Side-chain chemistry of a minibinder against a Daphnia PRELI/MSF1 protein

A binder at this site has to cover hydrophobic side chains that lie among polar and charged ones, on a surface built from helices, strands and loops. Burying the greasy parts means also accommodating their neighbours, which give up water only at a cost. The target is a PRELI/MSF1 domain-containing protein from Daphnia, possibly a single domain of it, and the binder is a helical miniprotein of 63 residues. All structures and effects on binding described here are computed, not measured, and may be mistaken.

Target sequence: MGKFTFQHIYEFPWELVTHTHLTKYPTEKEKNIVGTQIVDAKKGPGNQIYLKIVVTCLNVLPSVFRKLKVLDVPNILYEEECWIDTKKRFAQLKSRPVGFQNYAVLTESSTFSQASENPNWTLFTQEGVIEMIGFGRMSWLIEVFATKFLTRGAKRNVSIMEELMKERLEAFKLLAQ

Starting binder sequence: MAKNEYEGYILFQEVLREPDLSIEDIIEYIKAYVKLKNGDEKAFLKVYKKIKKKVEKIKKKRQ

Computed backbone of the complex, before any changes:
């Protein structure tokens, strides 16, 4: 079983971080994301916003993993559920791949909240669990590599978010003149 | 970034910050903004104009 945790403080307000997360794709900064689509949107519990988003990703797994037929596909679909509370400035996200439940348990959980260090900054937390089912000793190798791969992906996502938010903040300043 | 995308980003931030805007209106705007990102500018602009007017009315009543 592979586990990872990741934490980052964005020096940007919660509203800009949350807005940027929901609107970042597609972008030239990440060509592996083909597209996104909202497949459900409604009121959540209390006064929360619920969204269900499907993200289409190019399959970039190393060729050794593609020897497993279930992983030898051109695209991987991810489903992300979002619960957003604009009053508490708190967002919770849960992500999983679509159609692999018989072969893997992979769950990613993330939050965006105001940072304790500065209320104008945003704390991003992410954790994930990966466990391959029924691949014997190959499961362990896949889990180890996937854990490292997802950690690199989280760092790449932070870099994209930082670049987008810097660009957006500059654009907001120019429009405010 | 296209002008509609920039204006859309500004309103999106206002929408998230406006306490008197309904959750239904916020959801409608989020859906429309994703359509803009997917290339459907006509669908976006229709909702953008509607929501922008609502936000402006809310702000005027507050003054």
């Amino acid at each position: 079983m592979g586990k990872f945790t990741f934490q980052h403080i964005y020096e940007f307000p919660w509203e800009l971080v949350t807005h940027t997360h929901l609107t970042k794709y597609p972008t030239e900064k990440e060509k592996n994301i083909v597209g996104t689509q909202i497949v459900d949107a409604k009121k959540g519990p209390g006064n929360q916003i619920y969204l269900k988003i499907v993200v289409t990703c190019l399959n970039v797994l190393p060729s050794v993993f593609r020897k497993l037929k279930v992983l030898d596909v051109p695209n991987i679909l991810y489903e992300e559920e979002c619960w957003i509370d604009t009053k508490k400035r708190f967002a919770q996200l849960k992500s999983r791949p679509v159609g692999f439940q018989n072969y893997a348990v992979l769950t990613e959980s993330s939050t965006f909240s105001q940072a304790s260090e500065n209320p104008n900054w945003t704390l991003f937390t992410q954790e994930g669990v990966i466990e391959m089912i029924g691949f014997g000793r190959m499961s362990w190798l896949i889990e180890v590599f996937a854990t490292k791969f997802l950690t690199r992906g989280a760092k790449r996502n932070v870099s994209i978010m930082e670049e987008l938010m810097k660009e957006r903040l500059e654009a907001f300043k120019l429009l405010a003149q | 970034m296209a002008k509609n995308e920039y204006e859309g980003y500004i309103l999106f931030q206002e929408v998230l910050r406006e306490p008197d805007l309904s959750i239904e209106d916020i959801i409608e705007y989020i859906k429309a903004y994703v359509k803009l990102k997917n290339g459907d500018e006509k669908a976006f602009l229709k909702v953008y104009k509607k929501i922008k007017k609502k936000v402006e009315k809310i702000k005027k009543k507050r003054q």

In the starting model, the binder's first helix lies against the target's helices, around E15 and H19 and around R168, F172 and L175. The second helix sets a row of aliphatic side chains against the target's strands, around I38, A41 and I49. Each round makes one mutation in the working design, meaning the best variant so far, and is judged against it.

Round 1 tries R17N in the first helix, and the result is a poorer predicted binder. The arginine lies against target E15 and forms a salt bridge with it. The shorter, neutral asparagine hydrogen bonds to target R89 instead, and several packing contacts rearrange elsewhere. The likely reading is that the new hydrogen bond does not pay for the lost charge pair. R17 stays.

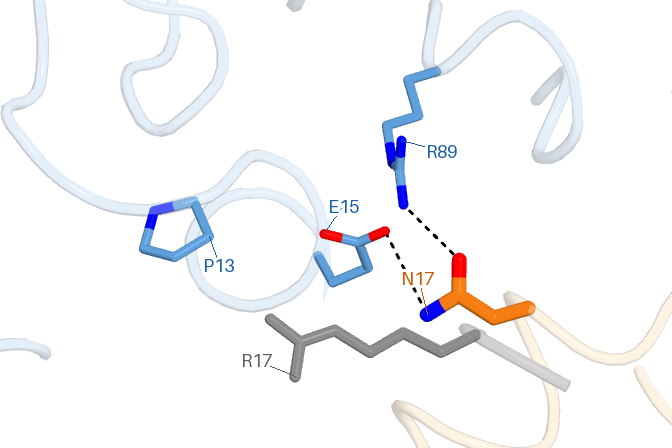
R17N is shown with the old side chain in gray, the new one in orange, and target P13, E15 and R89 in blue. Only one of the repeated predictions is pictured each time, with dashes for its possible hydrogen bonds; a bond that most other predictions lack is treated as absent in the text.

In round 2, K37Q in the second helix leaves predicted binding about where it was. The lysine sits close to target R168, a like charge, while the glutamine only grazes target T23 and Y25. Removing a possible repulsion brings no evident benefit, perhaps because a flexible lysine can already soften it. The working design keeps K37.

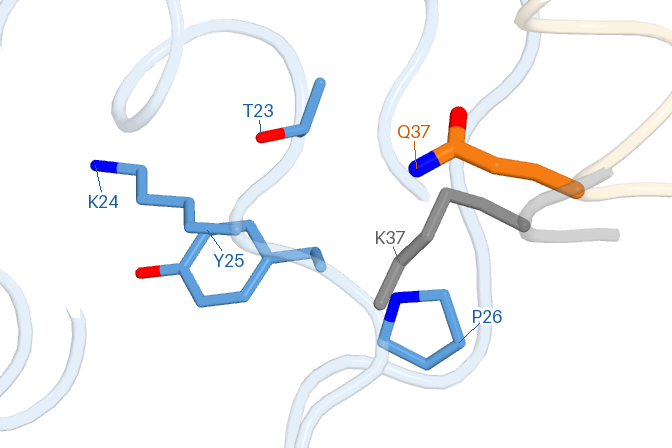
K37Q is shown beside target T23, K24, Y25 and P26.

Round 3, I26V in the second helix, gives a poorer predicted binder. Both side chains rest on target I49, so the contact partner alone does not explain the difference. Valine is one carbon smaller and may fill the space against the strand less snugly. The isoleucine is retained.

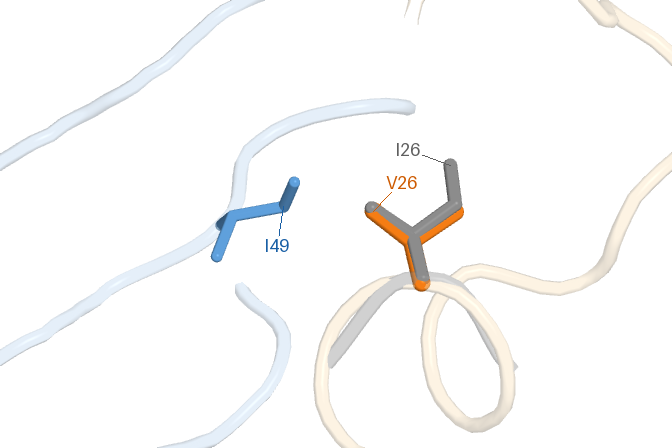
I26V is shown with target I49.

With F12Y in round 4, the design becomes a far better predicted binder. The phenylalanine, on the first helix, lies against target H19 and T23. Tyrosine keeps H19, exchanges T23 for E15, and hydrogen bonds to target T18 and the backbone of H19. Probably the ring still covers the surface while its hydroxyl satisfies polar groups that phenylalanine cannot.

The surrounding interface adjusts too, which may contribute. Binder Y9 gains a hydrogen bond to the backbone of target L16, binder Y33 gains one to target H19, and the binder's own L16 reaches target T86. Meanwhile binder Y9, I10 and R17 lose their packing against target R168, F172 and E15, respectively. F12Y is carried forward.

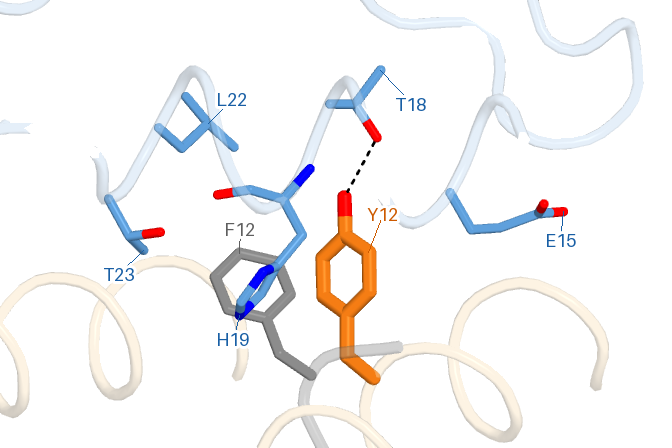
F12Y is shown among target E15, T18, H19, L22 and T23.

Round 5 makes Y9F in the first helix, and the variant is neither a better nor a poorer predicted binder. Phenylalanine gives up the hydrogen bond to the backbone of target L16, but its ring still sits against target L16, H19 and F172. This hydroxyl seems dispensable, unlike the one at binder position 12, so a hydrogen bond in a model need not be worth much. Y9 remains.

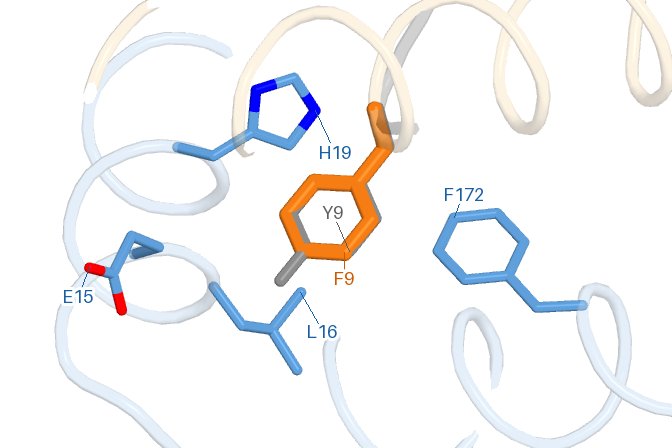
Y9F is shown with target E15, L16, H19 and F172.

Y9R, in round 6, yields a far poorer predicted binder. Arginine still touches target H19, but it loses target L16 and F172 along with the backbone hydrogen bond, and comes up against the positive charge of target R168. Binder Y12 also loses its hold on target E15 and T18. Since phenylalanine is tolerated here, the damage probably comes from removing the ring, adding the charge, or both. The mutation is dropped.

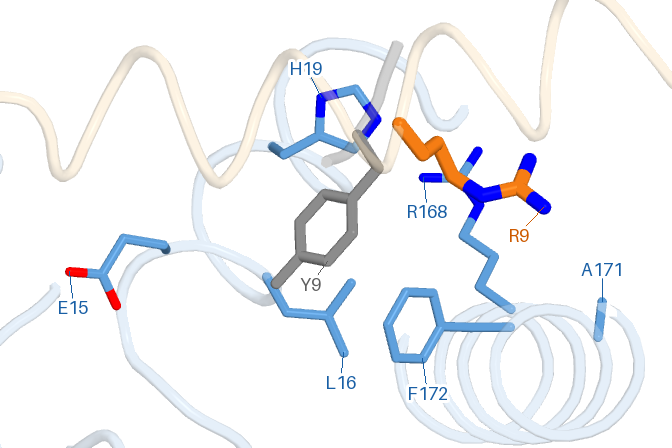
Y9R is shown amid target E15, L16, H19, R168, A171 and F172.

Round 7 puts L16F into the binder's first helix and produces a poorer predicted binder. Leucine contacts target T86, and phenylalanine adds target W14, while binder I23 and I30 pick up target I49. These gains do not account for the outcome. One possibility is that a broad, rigid ring fits awkwardly between the target's helix and loop. The working design keeps its leucine.

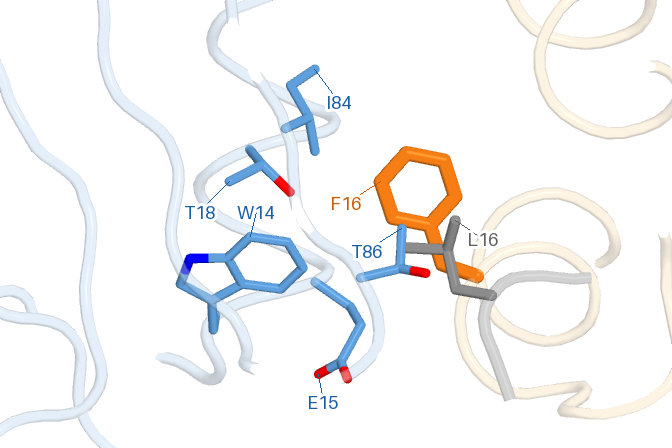
Binder L16F is shown near target W14, E15, T18, I84 and T86.

For A2L in round 8, predicted binding is essentially unchanged. Alanine, at the start of the first helix, only brushes target L175, whereas leucine settles against both A171 and L175. Extra hydrophobic contact may count for little so near the end of a chain, where helices tend to fray. It is not taken up.

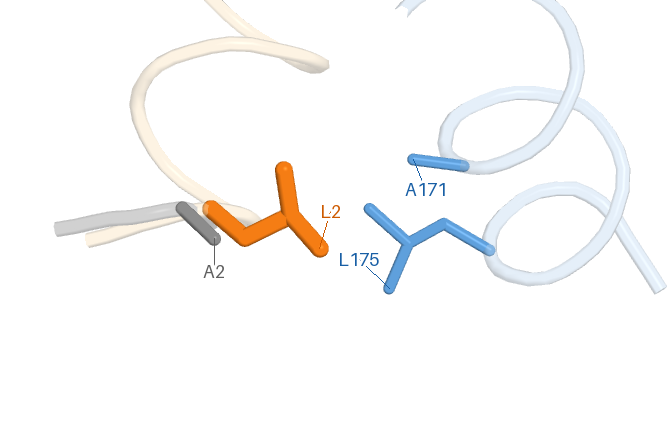
A2L is shown next to target A171 and L175.

Round 9 brings E24D in the second helix, an equally good predicted binder or nearly so. Glutamate makes only glancing contact with target K43, and the shorter aspartate has no consistent partner on the target. The charge is conserved and there is apparently little contact to lose. E24 stays.

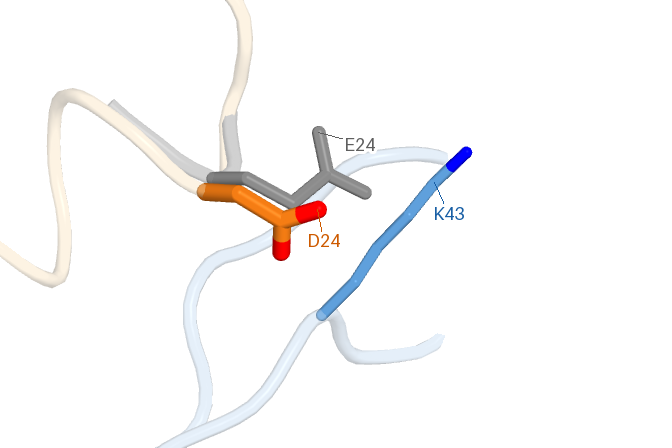
E24D is shown with target K43.

Y6F in round 10 makes no appreciable difference to predicted binding. The tyrosine, on the first helix, lies against target F172 and L175, and phenylalanine keeps both while also touching A176. All of these partners are nonpolar, which would explain why the hydroxyl is not missed. The working design continues with Y6.

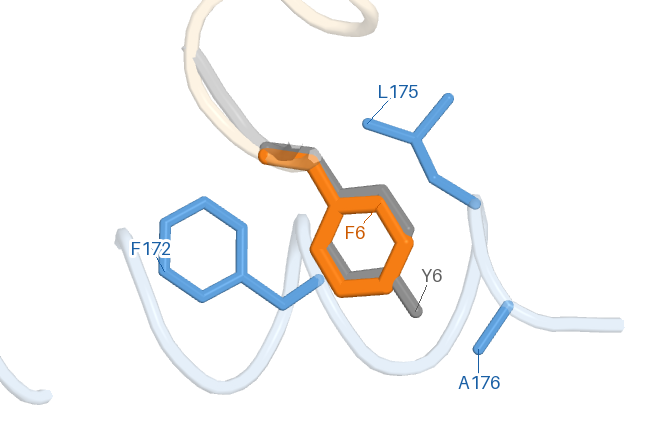
Y6F is shown against target F172, L175 and A176.

Round 11 tries L16M in the binder, and this is a better predicted binder. Where leucine meets target T86, methionine meets both T86 and W14. Binder R17 also regains its packing against target E15, and binder I23 against target I49. Phenylalanine reaches the same two target residues and fares worse, so touching W14 cannot be the whole explanation. More plausibly, an unbranched, flexible chain reaches it while adapting to the available space. L16M joins F12Y in the working design.

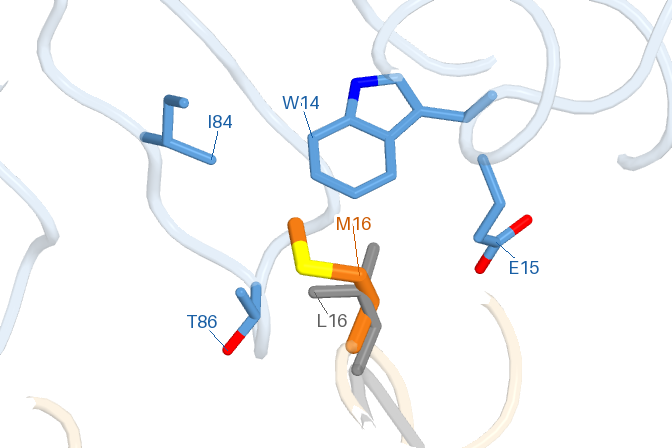
Binder L16M is shown with target W14, E15, I84 and T86.

In round 12, Y33L in the second helix makes a better predicted binder. The tyrosine touches target H19 and T23 and hydrogen bonds to H19. Leucine retains only the packing against H19, and binder Y12 loses its hydrogen bond to that residue's backbone. The contacts offer no clear reason for a gain, though a smaller nonpolar side chain might ease crowding at a histidine that binder Y9 and Y12 also touch. Y33L is carried forward.

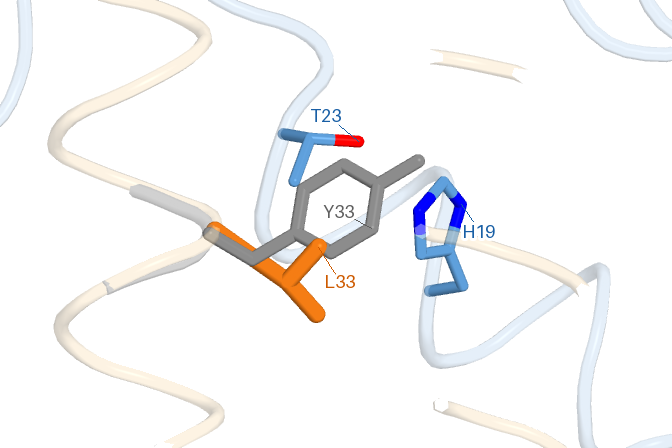
Y33L is shown beside target H19 and T23.

K31Q, in round 13, gives a comparable predicted binder. Lysine and glutamine alike only skim target I38 and A41 from the second helix, which suggests that the charge here matters little. Binder Y9 loses contact with target E15 at no apparent cost. K31 is kept.

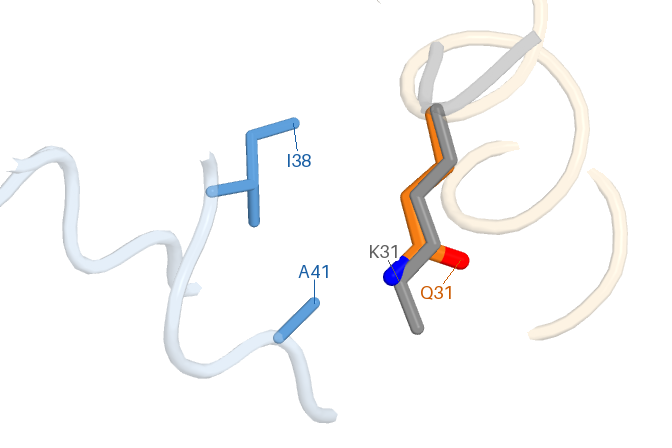
K31Q is shown near target I38 and A41.

Round 14 makes K37R, and predicted binding holds level. In the current working design the lysine lies along target T23, Y25 and P26 and hydrogen bonds to the backbone of P26. Arginine keeps that bond and adds one to the T23 backbone, but no longer rests on Y25. Both remain near the like charge of target R168. This looks like an even trade, and the lysine stays.

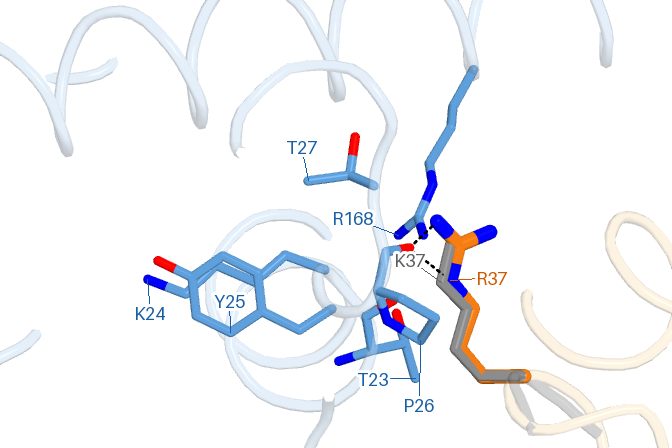
K37R is shown with target T23, K24, Y25, P26, T27 and R168.

With K31M in round 15, the variant is about as good a predicted binder as the working design. Methionine, like lysine, scarcely reaches target I38 and A41. Making the side chain hydrophobic presumably achieves little when it is not placed to bury itself. The mutation is set aside.

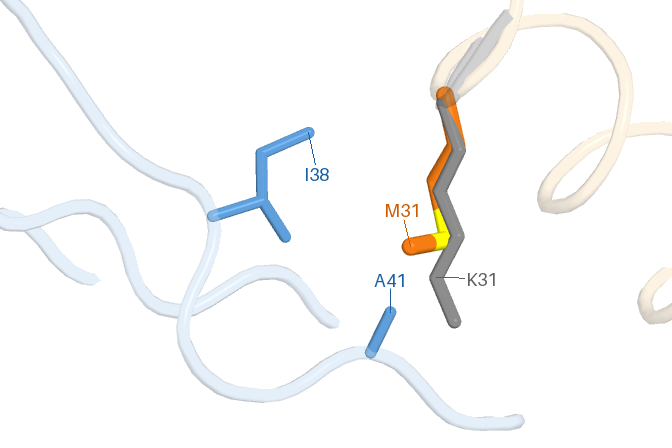
K31M is shown alongside target I38 and A41.

Round 16 tries K37Y, with no real change in predicted binding. The tyrosine leaves the target loop at Y25 and P26 to lie against H19, T23 and R168, and the binder shifts on the target. Binder K3 and Q13 gain contact with target L175 and E15, respectively, and binder Y12 recovers its bond to the target H19 backbone while losing E15. Binder M16 comes away from target W14 and T86. Gains and losses seem to cancel, and K37 is retained.

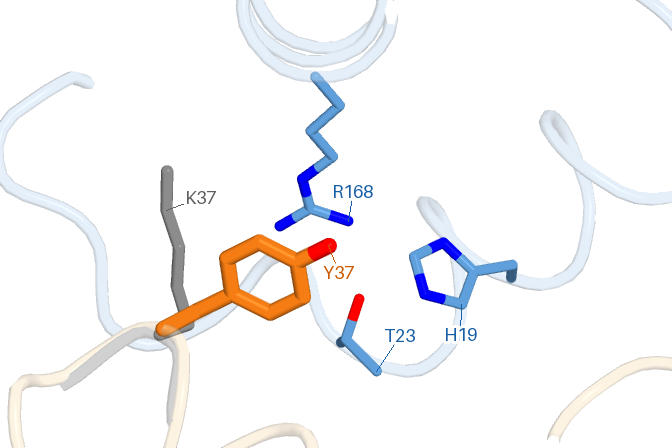
K37Y is shown with target H19, T23 and R168, with the old binder superimposed on the new pose.

The best design overall carries F12Y/L16M/Y33L. It is a far better predicted binder than the starting sequence, and its interface is modelled with confidence.

Final binder sequence: MAKNEYEGYILYQEVMREPDLSIEDIIEYIKALVKLKNGDEKAFLKVYKKIKKKVEKIKKKRQ

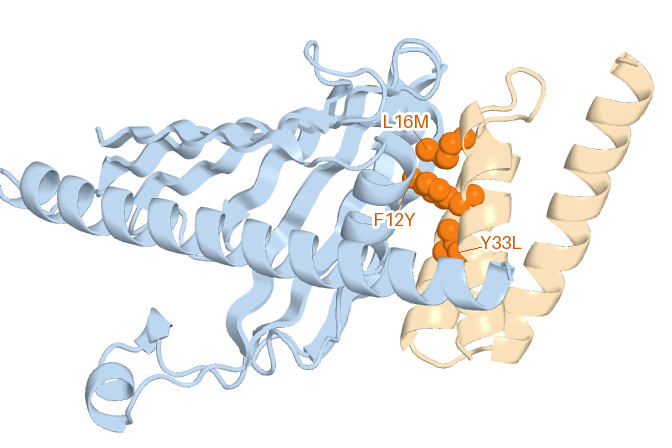
The whole final complex is shown with the target in pale blue, the binder in pale orange, and the side chains of F12Y/L16M/Y33L as orange spheres.

On the binder's first helix, the predictions favor aromatic rings against the target's helices. Position 12 does much better with tyrosine than with phenylalanine, probably because it can both cover target H19 and hydrogen bond to target T18. Positions 6 and 9, beside target F172, accept either ring, but arginine at 9, close to target R168, is strongly disfavored. At binder position 16, flexible methionine spanning target W14 and T86 is preferred to leucine, and leucine to phenylalanine. At 17, an arginine paired with target E15 is preferred to asparagine.

On the second helix, the models keep binder I23, I26, I27 and I30 around target I49, with binder V34 on target I38. Of these only I26 is varied, and shortening it to valine lowers predicted binding. Position 33 favors leucine over tyrosine against target H19. The substitutions tried at binder positions 2, 24, 31 and 37 make little difference, even when they add contacts or remove a like charge. What the predictions favor is a side chain of suitable shape and polarity at the central positions, which is not always the one that touches the most.